The target was a phage associated protein with this sequence: MSESAKHITGILIEFEDEATGVPSSFHSVTGLSFDYTYRYYTVTLGSWYNKAAFEKGRSPVGSVQLQLSEAPPRNVDVIDWVLQQVVSQQGGDNRFSGAELVYAE

The starting nanobody, numbered sequentially along its chain, was: EVQLLESGGGEVQPGGSLRLSCAASGFTFSKRTMSWYRQAPGKQREWVSTINTKGDTYYAESVKGRFTISRDNAKNTLYLQMSSLRAEDTAVYYCARLGPNELSIKNPNGYDVWGQGTLVTVKP

A model of the two together, with the target as the first chain:
């Protein structure tokens, strides 16, 4: 009857934490901070060893903060939109650029 | 101390060519995405071109086919080869370094270091 929209749960890309050497392959939003007065839009991504670790509720092994150039539109799922921005190929060297999005079942 | 220093500007006739250089120091040049911007008198600073650490290049529509961005990581130098120059290309050209956590190459607020600029004048 009604179609369920599939939401994005995270990003698949393999990398190794620069400080610890710990590998991770699944990354998802753990925090958002949007300051509309000063136009400061921050995403915190947590990193897990893999998707299974995330699904079991295990602790992330790392995190990173990224800066968005704009706030999310009012009529979208904020997490979906943010993850799409993080992987978008906008020419930079963002380590997540071009990475595969993972959708909820 | 992080510095970007542009050179190579000057006067040129329409249809002519110039090569701009930007000497970088104080940071690991090869690990940073770099861009050229320009600002004509009375106008806002305008994105021209970007080259990332993988060597991918991006151009504003107004300069595609006429300008070529390149980098020499061994010399810590960014280049802009300009050909088929037109009067509307007259501007101060700036070298800029993208901040390490910035997602967009076209937002000037995402650039954390700017050079002092080099003037390019295309005579009428």
């Amino acid at each position: 009857m009604s179609e369920s929209a599939k939401h994005i749960t995270g990003i698949l890309i393999e990398f190794e934490d620069e400080a610890t050497g710990v590998p991770s392959s699944f990354h998802s939003v753990t925090g958002l901070s949007f300051d509309y007065t000063y136009r400061y839009y921050t995403v915190t991504l947590g990193s897990w060893y893999n998707k299974a670790a995330f699904e079991k509720g295990r602790s992330p092994v790392g995190s990173v903060q990224l800066q968005l150039s704009e706030a999310p539109p009012r009529n979208v799922d904020v997490i979906d939109w943010v993850l799409q921005q993080v992987v978008s190929q906008q020419g930079g060297d963002n380590r997540f650029s071009g990475a595969e999005l993972v959708y909820a079942e | 101390e992080v510095q970007l220093l542009e050179s190579g500007g000057g006067e040129v006739q329409p249809g002519g060519s110039l090569r701009l250089s930007c000497a970088a120091s104080g940071f690991t040049f090869s690990k940073r995405t770099m861009s050229w911007y320009r600002q004509a008198p009375g106008k806002q600073r305008e994105w021209v071109s970007t080259i990332n650490t993988k060597g991918d290049t991006y151009y504003a529509e107004s300069v595609k086919g006429r300008f070529t961005i390149s980098r020499d990581n061994a010399k810590n130098t960014l280049y802009l080869q300009m050909s088929s120059l037109r009067a509307e290309d007259t501007a101060v050209y700036y070298c800029a370094r993208l901040g390490p956590n910035e997602l967009s190459i076209k937002n000037p607020n995402g650039y954390d270091v700017w050079g002092q600029g080099t003037l390019v004048t295309v005579k009428p």

All structures and binding effects described here came from computation rather than measurement.

## Variant 1: three CDRs

The prediction for Arg32Tyr, Thr53Tyr and Leu98Val together was that binding went down. Binder Arg32 and Thr53 had grazed target Asp93, and binder Leu98 had grazed target Gly92. The variant could not be placed reliably on the target, and no single mutation could be blamed.

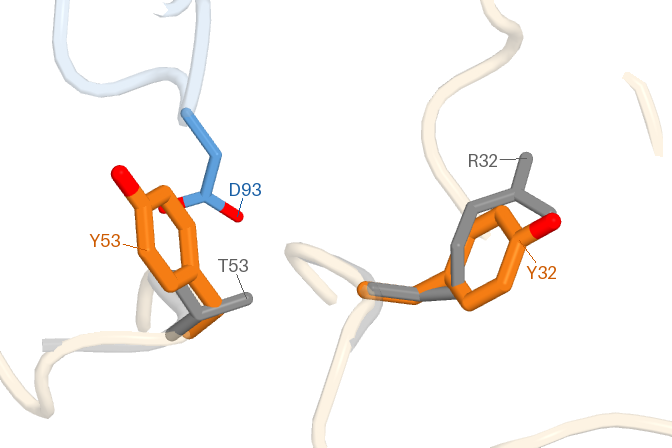
Thr53Tyr and Arg32Tyr near target Asp93, laid onto the earlier pose, with old side chains gray, new ones orange and target residues blue. These views use one predicted model apiece and draw its polar contacts as dashes; a bond that most other predictions lack is treated as absent in the text.

## Variant 2: position 102

When Glu102Asn was made in the starting binder, predicted binding fell. Glu102, in CDR3, had rested against target Gln67, whereas the asparagine variant had no dependable binding mode. The shorter side chain may have reached that neighbor less well.

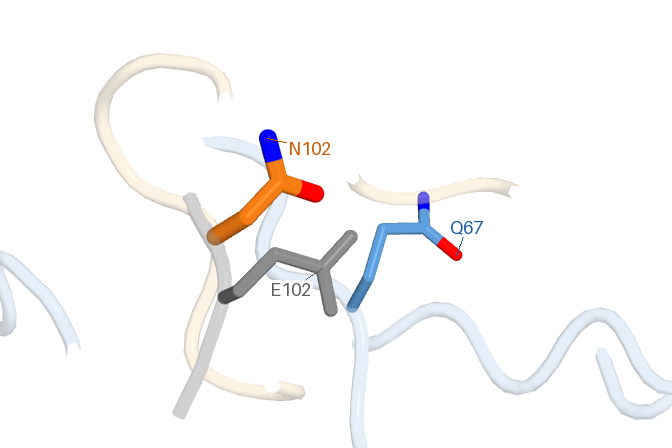
Glu102Asn beside target Gln67.

## Variant 3: position 58

The verdict on Tyr58Thr was poorer predicted binding. The CDR2 tyrosine had lain against target Gly91, and with threonine the binder's placement became uncertain. Glycine leaves its backbone open to a flat ring, a contact that threonine probably could not reproduce.

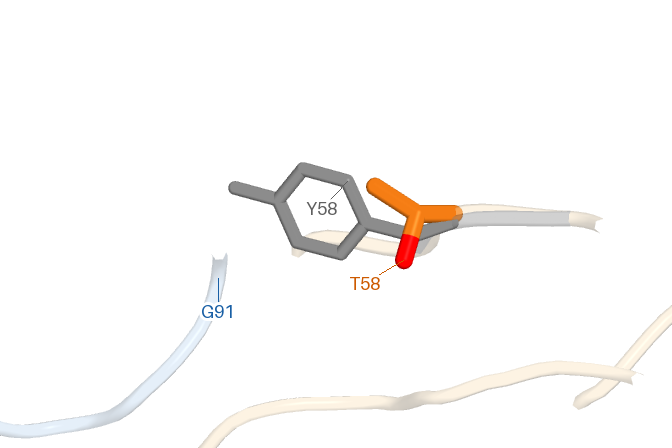
Tyr58Thr near target Gly91, laid onto the earlier pose.

## Variant 4: position 52

Carrying Asn52Ser, the binder was predicted to bind less well than the running best, still the starting design. Asn52, in CDR2, had only brushed target Gly91 and Gly92, and the serine variant gave no trustworthy complex. Such light contacts did not readily explain the loss.

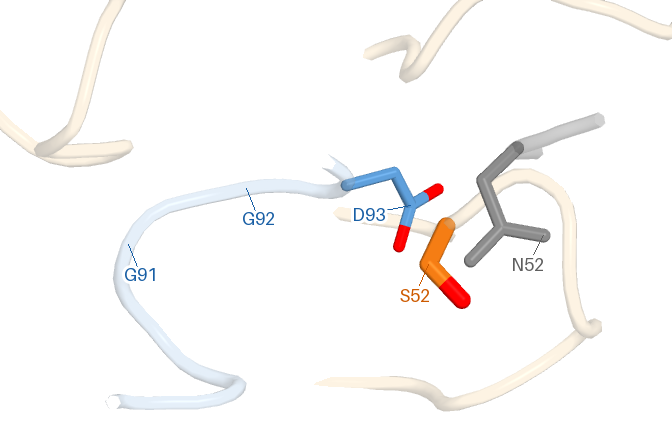
Asn52Ser beside target Gly91, Gly92 and Asp93.

## Variant 5: position 101

The computed effect of Asn101Gly was improved binding, and the mutation was carried forward. This CDR3 residue gave up its packing against target Leu66 but kept its main-chain hydrogen bond to the backbone of target Gln67, while binder Leu103 gained contact with target Gln89. Glycine's flexibility may have let the loop settle more comfortably.

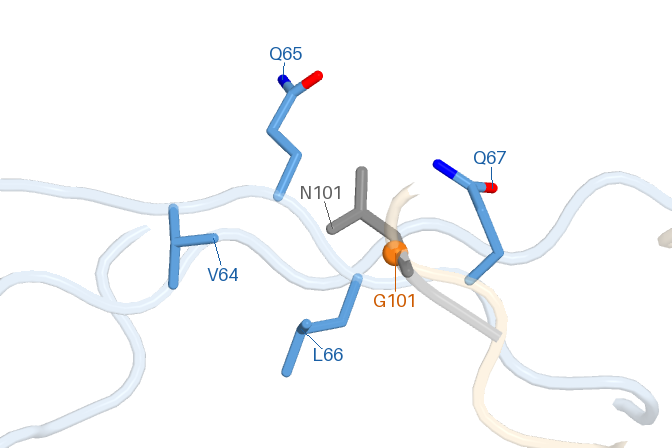
Asn101Gly alongside target Val64, Gln65, Leu66 and Gln67.

## Variant 6: position 102

For Glu102Arg, the prediction was that binding went sharply down. Glutamate had packed against target Gln67, but no reliable arrangement emerged with arginine. Greater length, reversed charge or both may have been responsible.

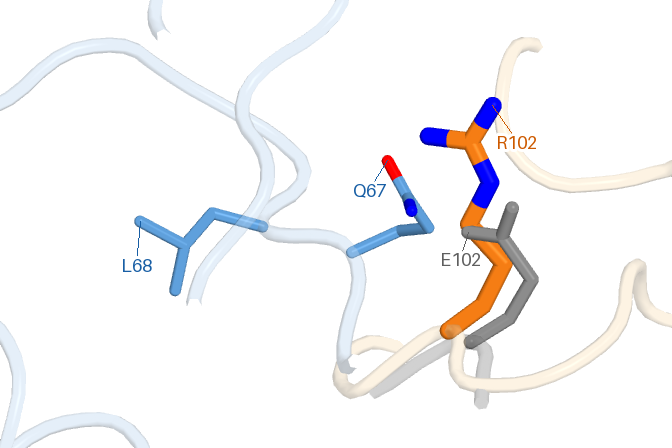
Glu102Arg beside target Gln67 and Leu68.

## Variant 7: position 102

With Glu102Thr in the binder, modelled binding declined. Threonine only skimmed target Gln67, against which glutamate had packed, and binder Leu103 lost its packing with target Gln67 and Leu68. A short, branched side chain seemed to weaken its neighbor's fit along with its own.

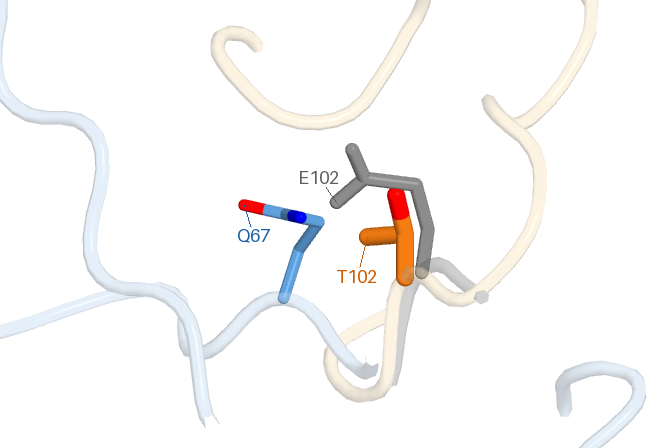
Glu102Thr beside target Gln67.

## Variant 8: position 98

The bottom line on Leu98Phe was much poorer predicted binding. Leu98, in CDR3, had made only glancing contact with target Gly92, and the phenylalanine variant could not be positioned with confidence. The site may have lacked room for a ring, although the contacts alone did not explain so large a loss.

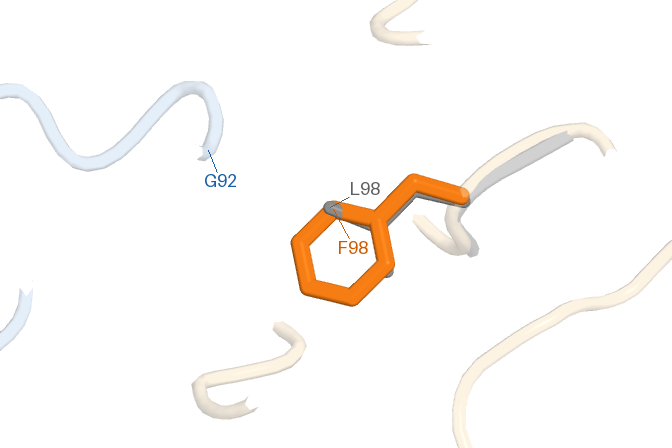
Leu98Phe near target Gly92, laid onto the earlier pose.

## Variant 9: position 58

Carrying Tyr58Gln, the binder fell below the running best in predicted binding. The ring's packing against target Gly91 gave way to faint contacts with target Gln90 and Gly91. Binder Leu103 and Asn107 also lost their packing against target Leu68 and Ser69, respectively, suggesting that a change in CDR2 could alter how CDR3 sat.

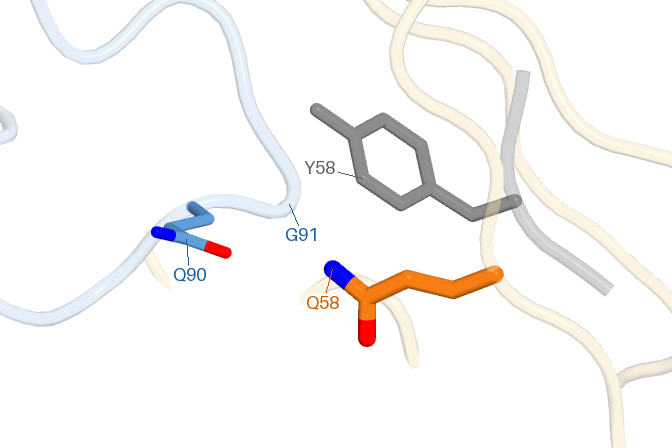
Tyr58Gln beside target Gln90 and Gly91.

## Variant 10: position 102

The modelled effect of Glu102Tyr was reduced binding. Tyrosine kept the contact with target Gln67 and added Leu68 and Ser69, while binder Thr53 gained packing and a backbone hydrogen bond with target Asp93. However, binder Leu103 no longer packed against target Gln67 and Leu68. The added contacts apparently did not make up for disturbing that leucine.

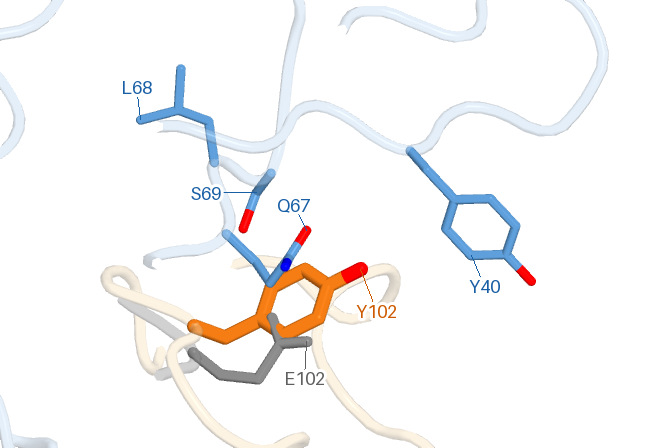
Glu102Tyr among target Tyr40, Gln67, Leu68 and Ser69.

## Variant 11: position 103

The call for Leu103Pro was a steep drop in predicted binding. This CDR3 leucine had nestled among target Leu66, Gln67, Leu68, Val86, Gln89 and Asn94, with a hydrogen bond between its backbone and that of Gln67. The variant yielded no convincing complex. Proline lacks both leucine's reach and a backbone amide hydrogen, so it may have compromised packing and hydrogen bonding at once.

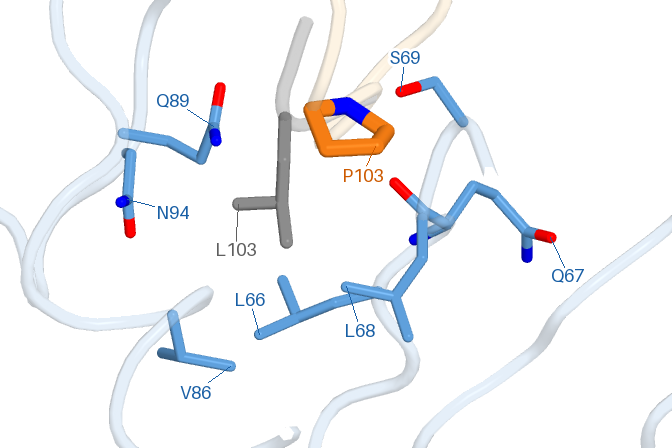
Leu103Pro laid onto the earlier pose among target Leu66, Gln67, Leu68, Ser69, Val86, Gln89 and Asn94.

## Variant 12: three CDRs

When Lys31Asp, Tyr58Asn and Glu102Gln were made together, predicted binding rose, and all three joined Gly101 in the running best. In CDR1, Lys31 had brushed target Asp93, whereas Asp31 made no lasting contact. Binder Asn58 touched target Gly91 more lightly than tyrosine had, Gln102 preserved the packing against target Gln67, and binder Asn52 gained packing against target Gly92.

Glutamine retains glutamate's length without its charge, which may explain why it was accommodated. None of these mutations was tried alone, so the gain could be credited only to the set.

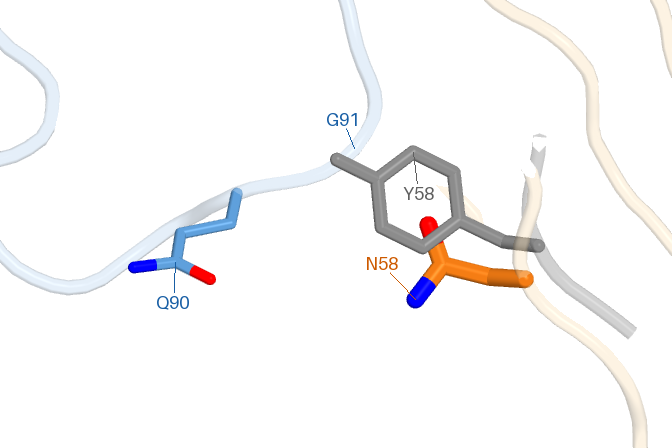
Tyr58Asn beside target Gln90 and Gly91.

## Variant 13: position 103

The verdict on Leu103His was far poorer computed binding. Leucine had occupied the patch around target Leu66, Leu68 and Val86, and histidine left the binding mode unresolved. Its rigid, polar ring was probably a poor match for those aliphatic side chains.

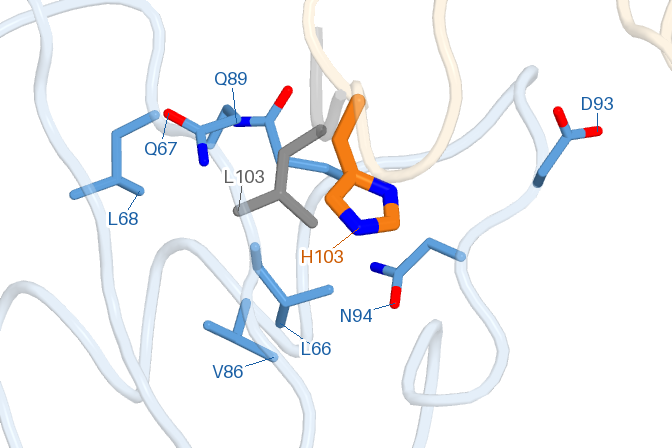
Leu103His laid onto the earlier pose among target Leu66, Gln67, Leu68, Val86, Gln89, Asp93 and Asn94.

## Variant 14: position 101

Carrying Gly101Thr, the binder was expected to bind more weakly than the running best. The backbone hydrogen bond with target Gln67 remained, so the contacts did not account for the decline. Glycine's advantage over both asparagine and threonine suggested a need for backbone freedom or minimal bulk.

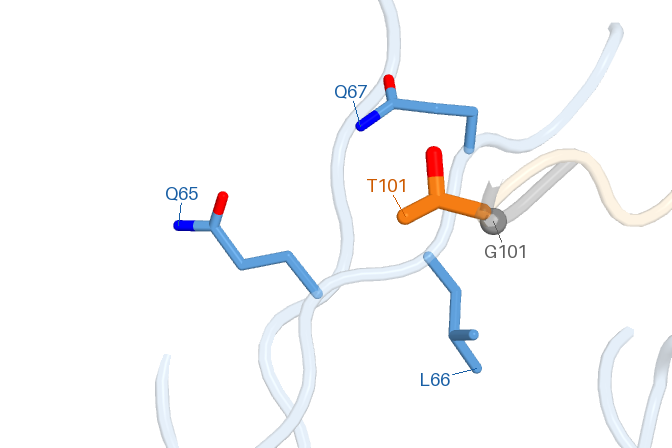
Gly101Thr alongside target Gln65, Leu66 and Gln67.

## Variant 15: position 103

The predicted effect of Leu103Asn was greatly reduced binding. Where leucine had fitted against target Leu66, Leu68, Val86 and their neighbors, asparagine supported no well-defined complex. The two side chains branch alike, so the result pointed to leucine's hydrophobicity as important.

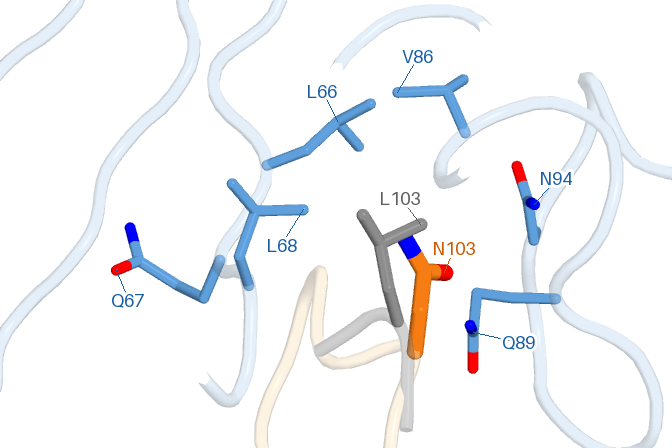
Leu103Asn laid onto the earlier pose among target Leu66, Gln67, Leu68, Val86, Gln89 and Asn94.

## Variant 16: position 109

For Asn109Arg, the prediction was that binding went up, and the variant became the running best. The CDR3 asparagine had made no persistent target contact. Arginine hydrogen-bonded to the backbone of target Tyr38 and lay against target Arg39. This brought two positive charges close, but arginines can stack, and the new interactions apparently outweighed any repulsion.

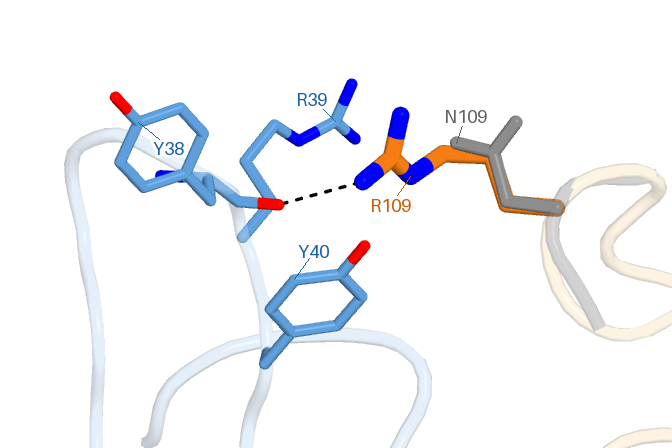
Asn109Arg beside target Tyr38, Arg39 and Tyr40.

## Variant 17: three CDR3 positions

When Ser104Thr, Asn107Leu and Arg109Lys were made together, computed binding went down. Binder Ser104 had grazed target Ser69 and Gln89, whereas Thr104 packed against Ser69, and Leu107 kept asparagine's contact with that same target serine. Lys109 hydrogen-bonded to the backbone of target Arg39 but lost the packing there and the bond to target Tyr38. That exchange may have mattered, though it could not be separated from the other two mutations.

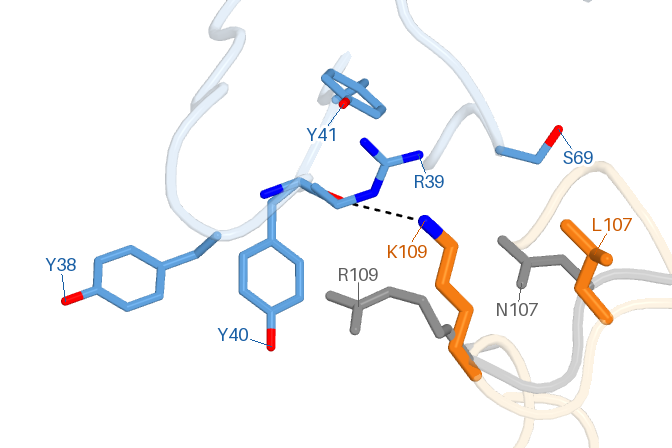
Arg109Lys and Asn107Leu with target Tyr38, Arg39, Tyr40, Tyr41 and Ser69.

## What the target favored

Variant 16 was the best overall, carrying Lys31Asp, Tyr58Asn, Asn101Gly, Glu102Gln and Asn109Arg. Its predicted binding was far better than that of the starting design, and its interface was modelled with moderate confidence.

Its sequence was: EVQLLESGGGEVQPGGSLRLSCAASGFTFSDRTMSWYRQAPGKQREWVSTINTKGDTNYAESVKGRFTISRDNAKNTLYLQMSSLRAEDTAVYYCARLGPGQLSIKNPRGYDVWGQGTLVTVKP

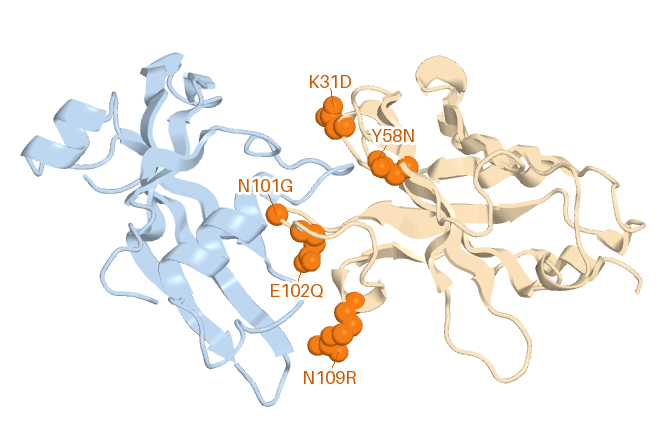
The whole final complex, with the target pale blue, the binder pale orange and side chains that differ from the start as orange spheres.

The predictions favored an interface carried by CDR3, with binder Leu103 against target Leu66, Leu68 and Val86, and the backbones of binder residues 101 and 103 hydrogen-bonded to that of target Gln67. Around this anchor they preferred glycine at 101, a side chain shaped like glutamate or glutamine at 102, and arginine at 109 to reach target Tyr38 and Arg39. Binder Asn107 met target Ser69, while binder Ile105, Asn52 and Thr33 held the target loop from Gly91 to Asp93, the last two through hydrogen bonds as well as packing. At binder position 58, tyrosine outranked threonine and glutamine, and asparagine was supported only in combination.

The predictions weighed most heavily against proline or polar replacements at binder position 103, arginine at 102 and phenylalanine at 98. They also disfavored serine at 52 and shorter or aromatic side chains at 102. Extra contact appeared worthwhile when it left the packing of Leu103 intact.